Q: How does a nanobody grip a surface of helices and loops where greasy side chains lie among charged and polar groups, all of which must shed water to be buried? The target is 5-formyltetrahydrofolate cyclo-ligase from Sphingobacteriaceae.

Target sequence: METRKAQLRKLFLEKRKALGESEFRLINTAILEQFKQIDLAGVNVLHLFLSIVEKHEIDTSLMVDYLHKKYPHIKIAVPQSNFSSLTLTHFLIDDDLVIEKNNWNIPEPVSGNKISPERIDMILVPLLAIDKKGFRVGYGKGFYDRFLIECRSDIKTIGLSQFEPIERINDTDEYDFPLNACITPSGIIYF

Starting nanobody: QWQLVESGGGLVQAGGSLRLSCTASGFTITRYMMGWYRQTAGNEREWVAFITWQGVLFYADSVKGRFTISRDNAKNTVYLQMNSLKPEDTAVYYCAALKFNVALINIYWGQGTPVTVSS

Computed backbone of the complex, before any changes:
């Protein structure tokens, strides 16, 4: 399948909404078990998104639980979106973190201990679709492409995808960052 | 044509064990995510255990520690070892091959093998 970002965004949002509860739980479990296979050597700070489970987003809380139990030395960062500037502010998950649902019923940090992007070693990147070259379709605002510019060049970028990669996104441009890898329910794909 | 044939179901006492087998033909099991679903009367099929094409195993919470999925690649066969069986494990068990398409999850089903666990 080859198509443009806007068409892919609509298609994959519909497919995500159409997931049955059994399929959704299978996908979350499979992606967690695949995540456990990733080598976390040298990772001190891992960034991941907060999910809206009611919208069938991949449940990243499972990964937080796993990391807290097996890698307590790894600091976990989560983003707050600024829609005026289209930028992210990153907060550590610790005792000072306050998370609230915003006006769109999306959980986000509202106060806590901030961390700068250059301290992040690995990032789990939200997406709706990904292609075989590692380019992704997100929600269309460019938050993560701007975020990745601020990160170190050696950051490890891993997409989380409920579906297999498509052949090609036809309208990528010079500001789109391809990911290093993607976790799907059936396996891990390195680009 | 793809075919999945289950065997090994039956009647067993609570606390007992059964081993289900699923032999595939028409495709190689190591190229797909293979696993087991089960269905109780009046309910939808629910997944039980899976093995990915890379060999990673995972289980539903209700069966963790009691069930073990495995495969024999030379026989093109997937197994489900079910230990410490409970009456709530009573169901028809289906072997499944999952083919993830770009926008679809295609599930290829076996015929099902009934398992009854008596109290």

A: Comparing variants step by step, each against the best design so far, suggests an answer. Every structure and effect here comes from computational prediction, not measurement. Numbering is sequential along each chain and follows no antibody scheme.

Q: Does V56T make the nanobody a better or a worse binder?

A: A worse one, by prediction. V56, in CDR2, rests against E33, Q34 and Q37 on a target helix. Threonine keeps the branched shape but swaps a methyl for a hydroxyl, and no reliable complex emerges. Although those target residues are polar, their carbon stems may prefer a nonpolar neighbor.

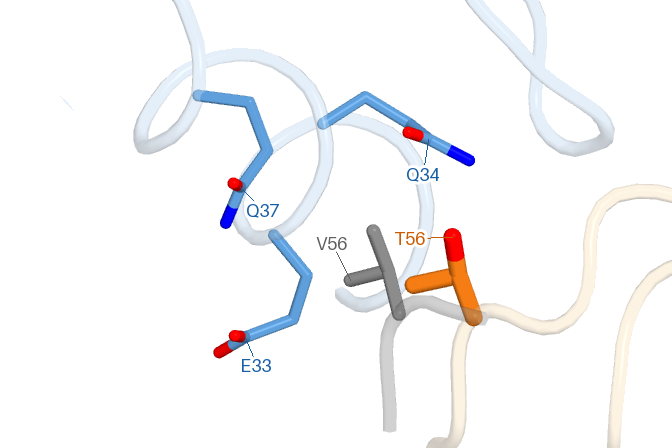
V56T beside target E33, Q34 and Q37, with the old side chain gray, the new one orange and target residues blue. Here and below, any dashes link polar atoms that lie close in one sampled model; the text follows the consensus of the predictions, so the two can differ.

Q: Is F50I likely to strengthen binding?

A: No, it is predicted to weaken it. F50 in CDR2 lies against target L26, and the isoleucine variant cannot be placed with confidence. Both side chains are hydrophobic, so the ring's reach or flat face probably matters.

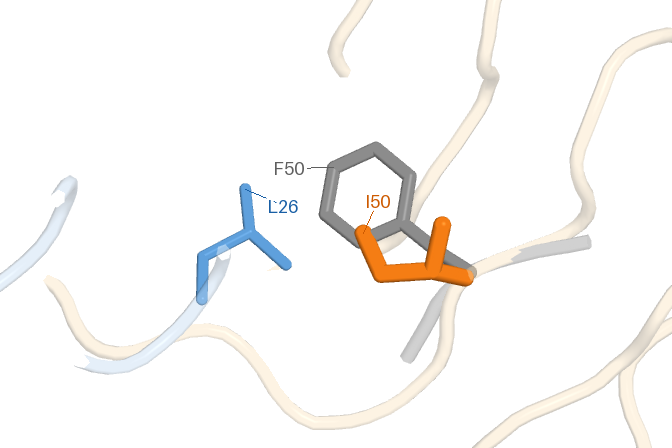
F50I beside target L26.

Q: Would you tag N101R as better, worse or a tie?

A: Worse, in the model. N101 in CDR3 only grazes target E164. Arginine could in principle pair with that acid, but the binding arrangement becomes uncertain. So slight an original contact does not explain the loss.

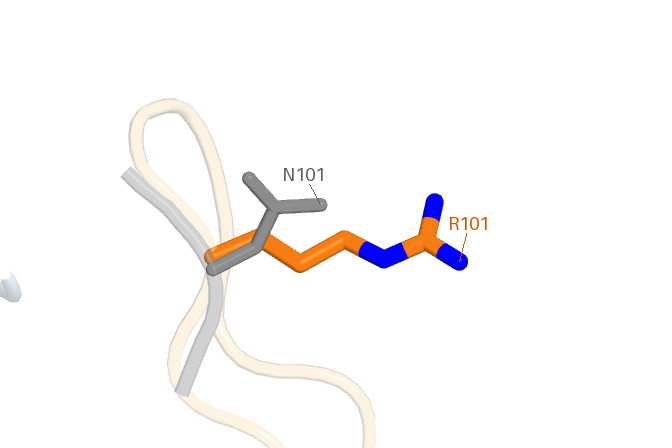
N101R, with no target residue near enough to be drawn.

Q: How would W53Y change the interaction with the target?

A: Predicted binding stays about the same, so W53 is retained. This CDR2 tryptophan hydrogen-bonds to target S186, including its backbone, and lies against S186 and G187. Tyrosine keeps only the packing on S186. The lost contacts cost surprisingly little, perhaps because another large aromatic ring covers the loop adequately.

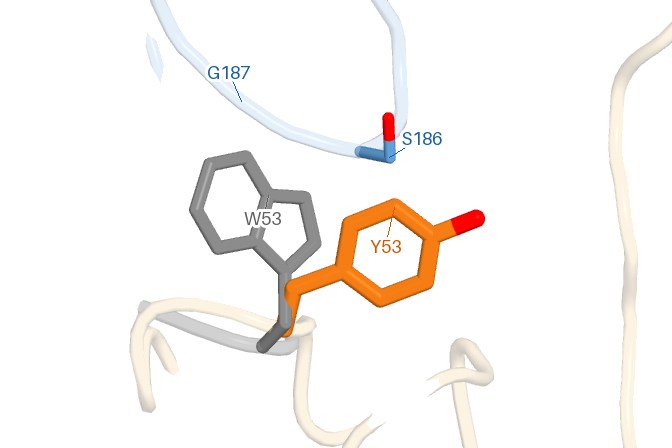
W53Y beside target S186 and G187.

Q: Is F58R an improvement or a regression from the best design so far?

A: A predicted regression. F58 in CDR2 spreads across target L26, T29, A30 and E33. Arginine offers a charge complementary to E33, yet yields no dependable pose, plausibly because the rest of this helical patch suits a nonpolar ring.

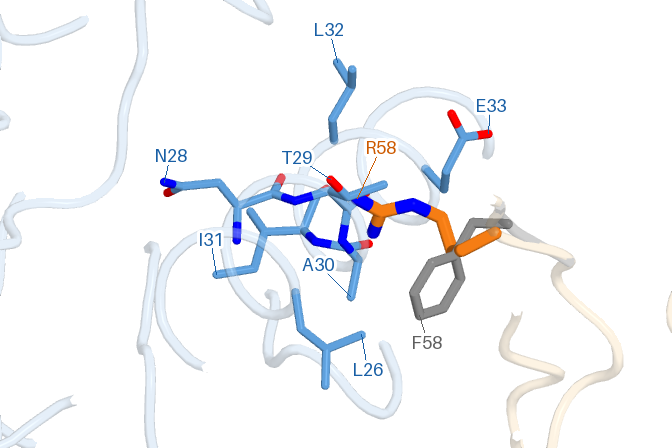
F58R laid onto the earlier design's pose, with target residues including L26, T29, A30 and E33.

Q: Does V56N give a better or a worse binder?

A: The prediction is a worse binder. Valine's fit against target E33, Q34 and Q37 gives way to an uncertain complex. As with threonine, a polar group may pay more to lose its water than it recovers here.

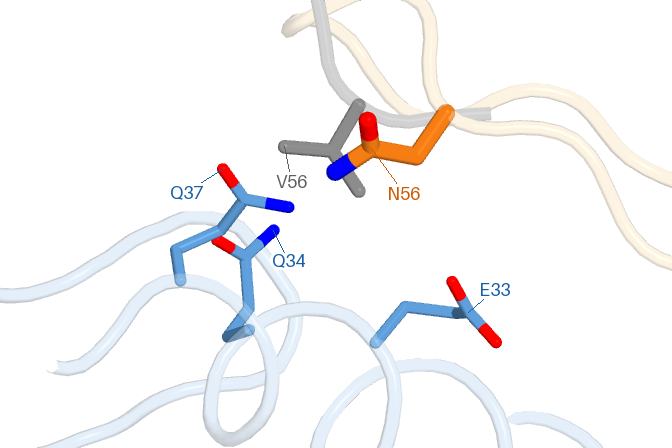
V56N beside target E33, Q34 and Q37.

Q: Is Y59I likely to tighten binding?

A: No, weaker binding is expected. Y59 in CDR2 has no consistent contact with the target, yet the variant lacks a trustworthy pose. Contacts do not explain this, though the tyrosine might support the nanobody's own structure next to F58.

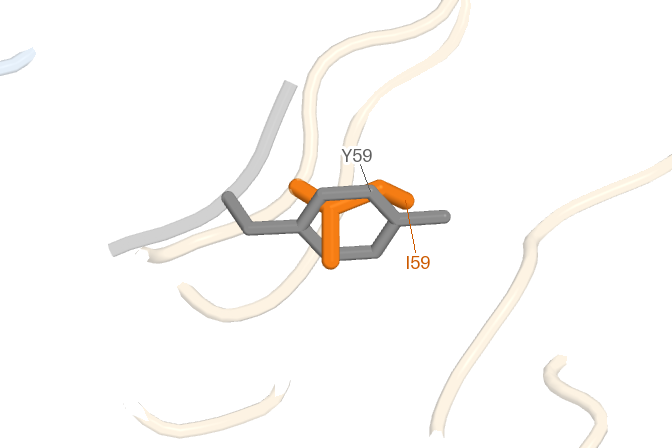
Y59I, with no target residue close enough to show.

Q: Better, worse or a tie for F58M?

A: Worse, as computed. Methionine preserves hydrophobic character where the ring meets target L26, T29, A30 and E33, but the model settles on no convincing complex. A flexible chain seems a poor substitute for a rigid, flat surface.

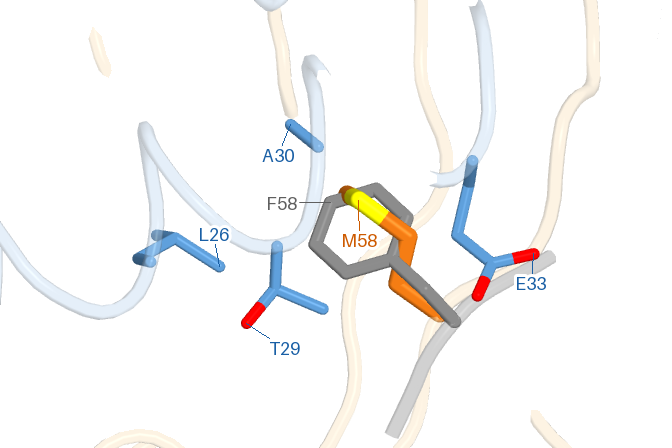
F58M beside target L26, T29, A30 and E33.

Q: What would V56Q do to the interaction?

A: It is predicted to weaken it. Glutamine is longer than valine and could offer hydrogen bonds to target E33, Q34 or Q37, but no reliable placement results. Threonine, asparagine and glutamine differ in shape and all fare worse, which points to polarity as their shared problem.

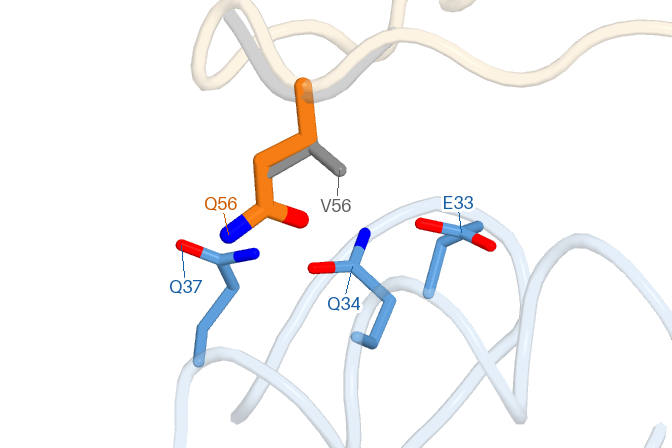
V56Q laid onto the earlier design's pose, beside target E33, Q34 and Q37.

Q: For binding, is F58W an improvement or a regression?

A: A regression in the model, so the starting nanobody remains the best design so far. Tryptophan brings a larger ring to the patch formed by target L26, T29, A30 and E33, and the pose becomes doubtful. Taken with arginine and methionine, this suggests that phenylalanine's particular size and shape matter.

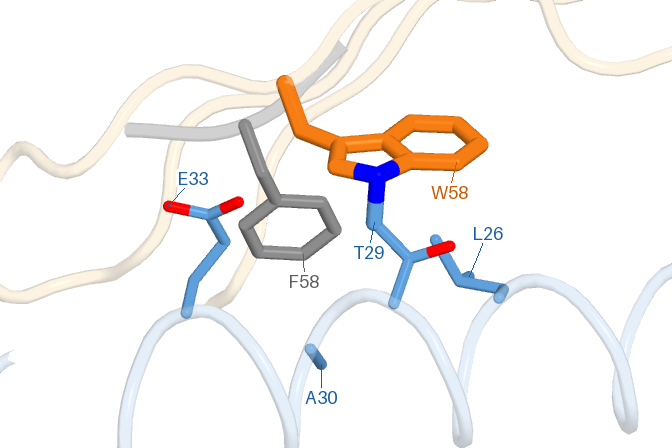
F58W beside target L26, T29, A30 and E33.

Q: Does Q54N turn this into a better or a worse binder?

A: A far better one, by prediction, and the mutation is carried forward. Q54 in CDR2 touches target G187 and hydrogen-bonds to the backbone of I188. Asparagine, one methylene shorter, keeps the G187 contact and bonds to target Q34 instead.

Other contacts shift too. Binder W53 gains packing against target I188 and I189, while F100 in CDR3 trades its packing on target E164 for a hydrogen bond between their backbones. The shorter amide may let both binder loops seat more snugly.

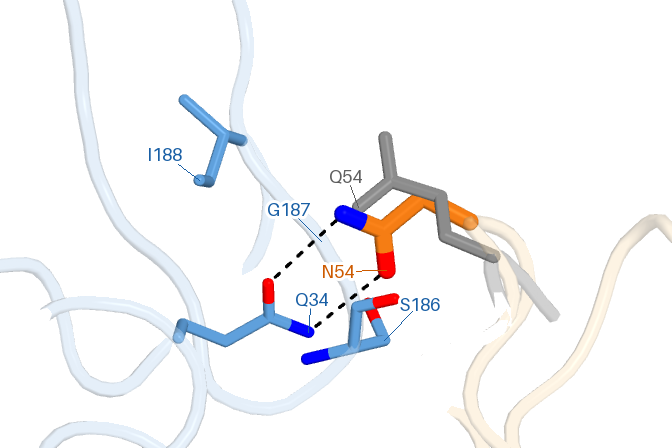
Q54N among target Q34, S186, G187 and I188.

Q: With N54 in place, is L104G likely to strengthen binding?

A: Yes, stronger binding is predicted, and this becomes the best design so far. L104 in CDR3 only brushes target K15. Glycine lightly touches target K15 and F163, while a backbone hydrogen bond from binder N101 to K15 disappears. These contacts hardly explain the gain. Removing the side chain may relieve crowding or allow a backbone shape that other residues resist.

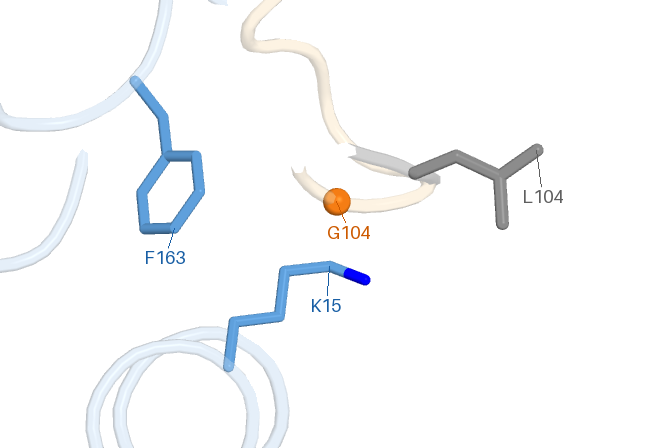
L104G beside target K15 and F163.

Q: How would you tag G104A: better, worse or a tie?

A: Worse, according to the prediction, so G104 stays. Alanine loses glycine's light contacts with target K15 and F163. Binder F100 gives up its packing on target I27 and F163 and its backbone bond to E164, packing against E164 instead, while binder V102 gains contact with target I166. That a single methyl changes so much supports the idea that this loop needs glycine's small size or flexibility.

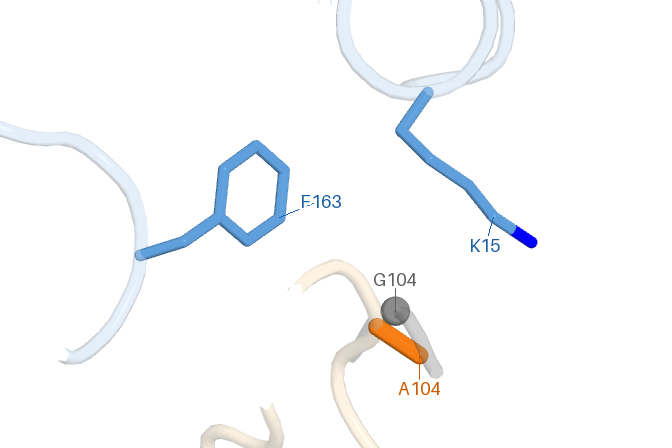
G104A beside target K15 and F163.

Q: How would W53H change the interaction?

A: It would weaken it greatly, in the model. Histidine keeps the backbone-to-backbone bond and packing with target S186, but loses tryptophan's other hydrogen bonds there and its contacts with target G187 and I189.

In CDR3, F100 loses its backbone bond to target E164, and I105 leaves target L19. New contacts from binder V102 to target I166 and binder A103 to target K15 do not compensate. Tyrosine is tolerated here, albeit in the starting design, so histidine may be too small or too polar.

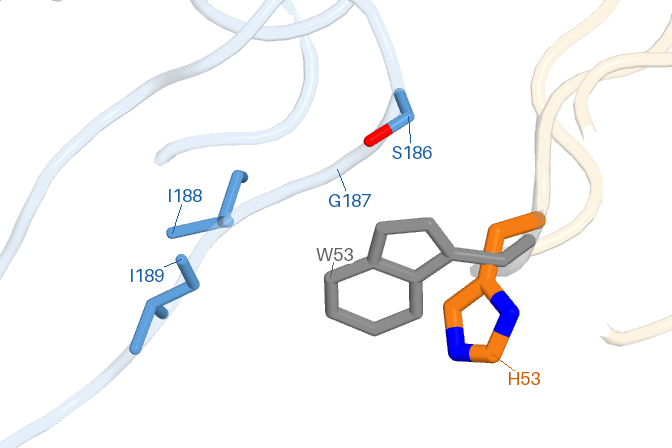
W53H beside target S186, G187, I188 and I189.

Q: Is T52Y an improvement or a regression from the best design so far?

A: A large predicted regression. T52 in CDR2 now hydrogen-bonds to target Q34 while nestling against target S186. With tyrosine there is no credible bound pose, probably because the ring cannot fit between the target's helix and loop.

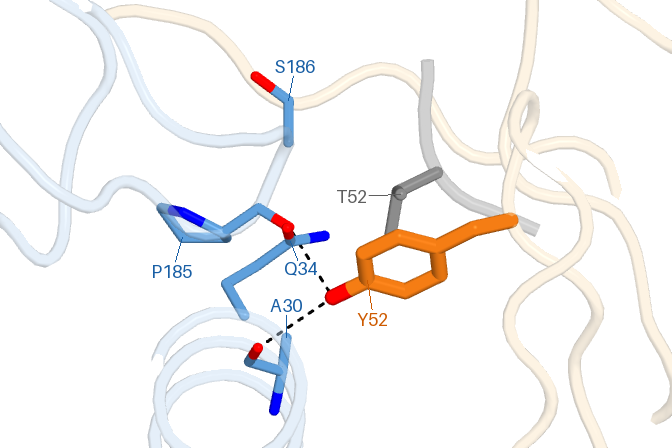
T52Y among target A30, Q34, P185 and S186.

Q: Which design ranks highest overall?

A: The one carrying Q54N and L104G. Its predicted binding is far better than the starting nanobody's, and its interface is modelled with confidence.

Final sequence: QWQLVESGGGLVQAGGSLRLSCTASGFTITRYMMGWYRQTAGNEREWVAFITWNGVLFYADSVKGRFTISRDNAKNTVYLQMNSLKPEDTAVYYCAALKFNVAGINIYWGQGTPVTVSS

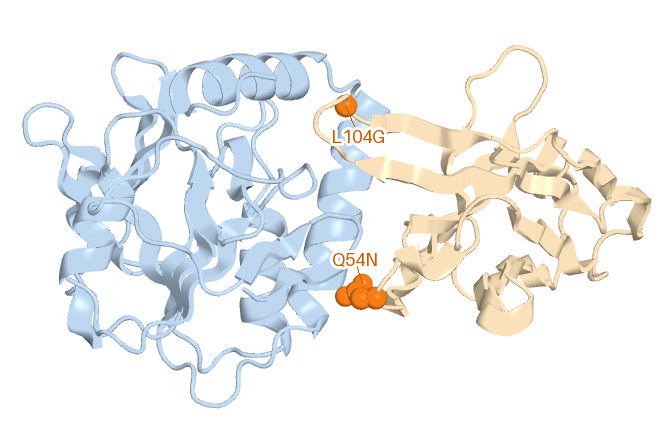
The whole final complex, with the target pale blue, the binder pale orange and the changes from the start, Q54N and L104G, as orange spheres.

Q: What does this target want from a binder?

A: The predictions favor a nonpolar face against the target helix: binder M33, W47, F50 and F58 around target L26, and V56 against target E33, Q34 and Q37. Phenylalanine is preferred at 50 and 58 over the replacements tried.

They also favor compact polar residues, T52 and N54, bonding to target Q34, and a large aromatic at 53 over the target's S186 loop. In CDR3, glycine at 104 appears to help F100 lie against target I27, F163 and P185 and bond to the E164 backbone, while V102 covers target M1, L11 and F12.

The predictions argue against polar residues at binder position 56, a bulky ring at 52, histidine at 53, the longer amide at 54 and even a methyl side chain at 104. They also favor keeping Y59 and N101, although neither has much direct contact with the target.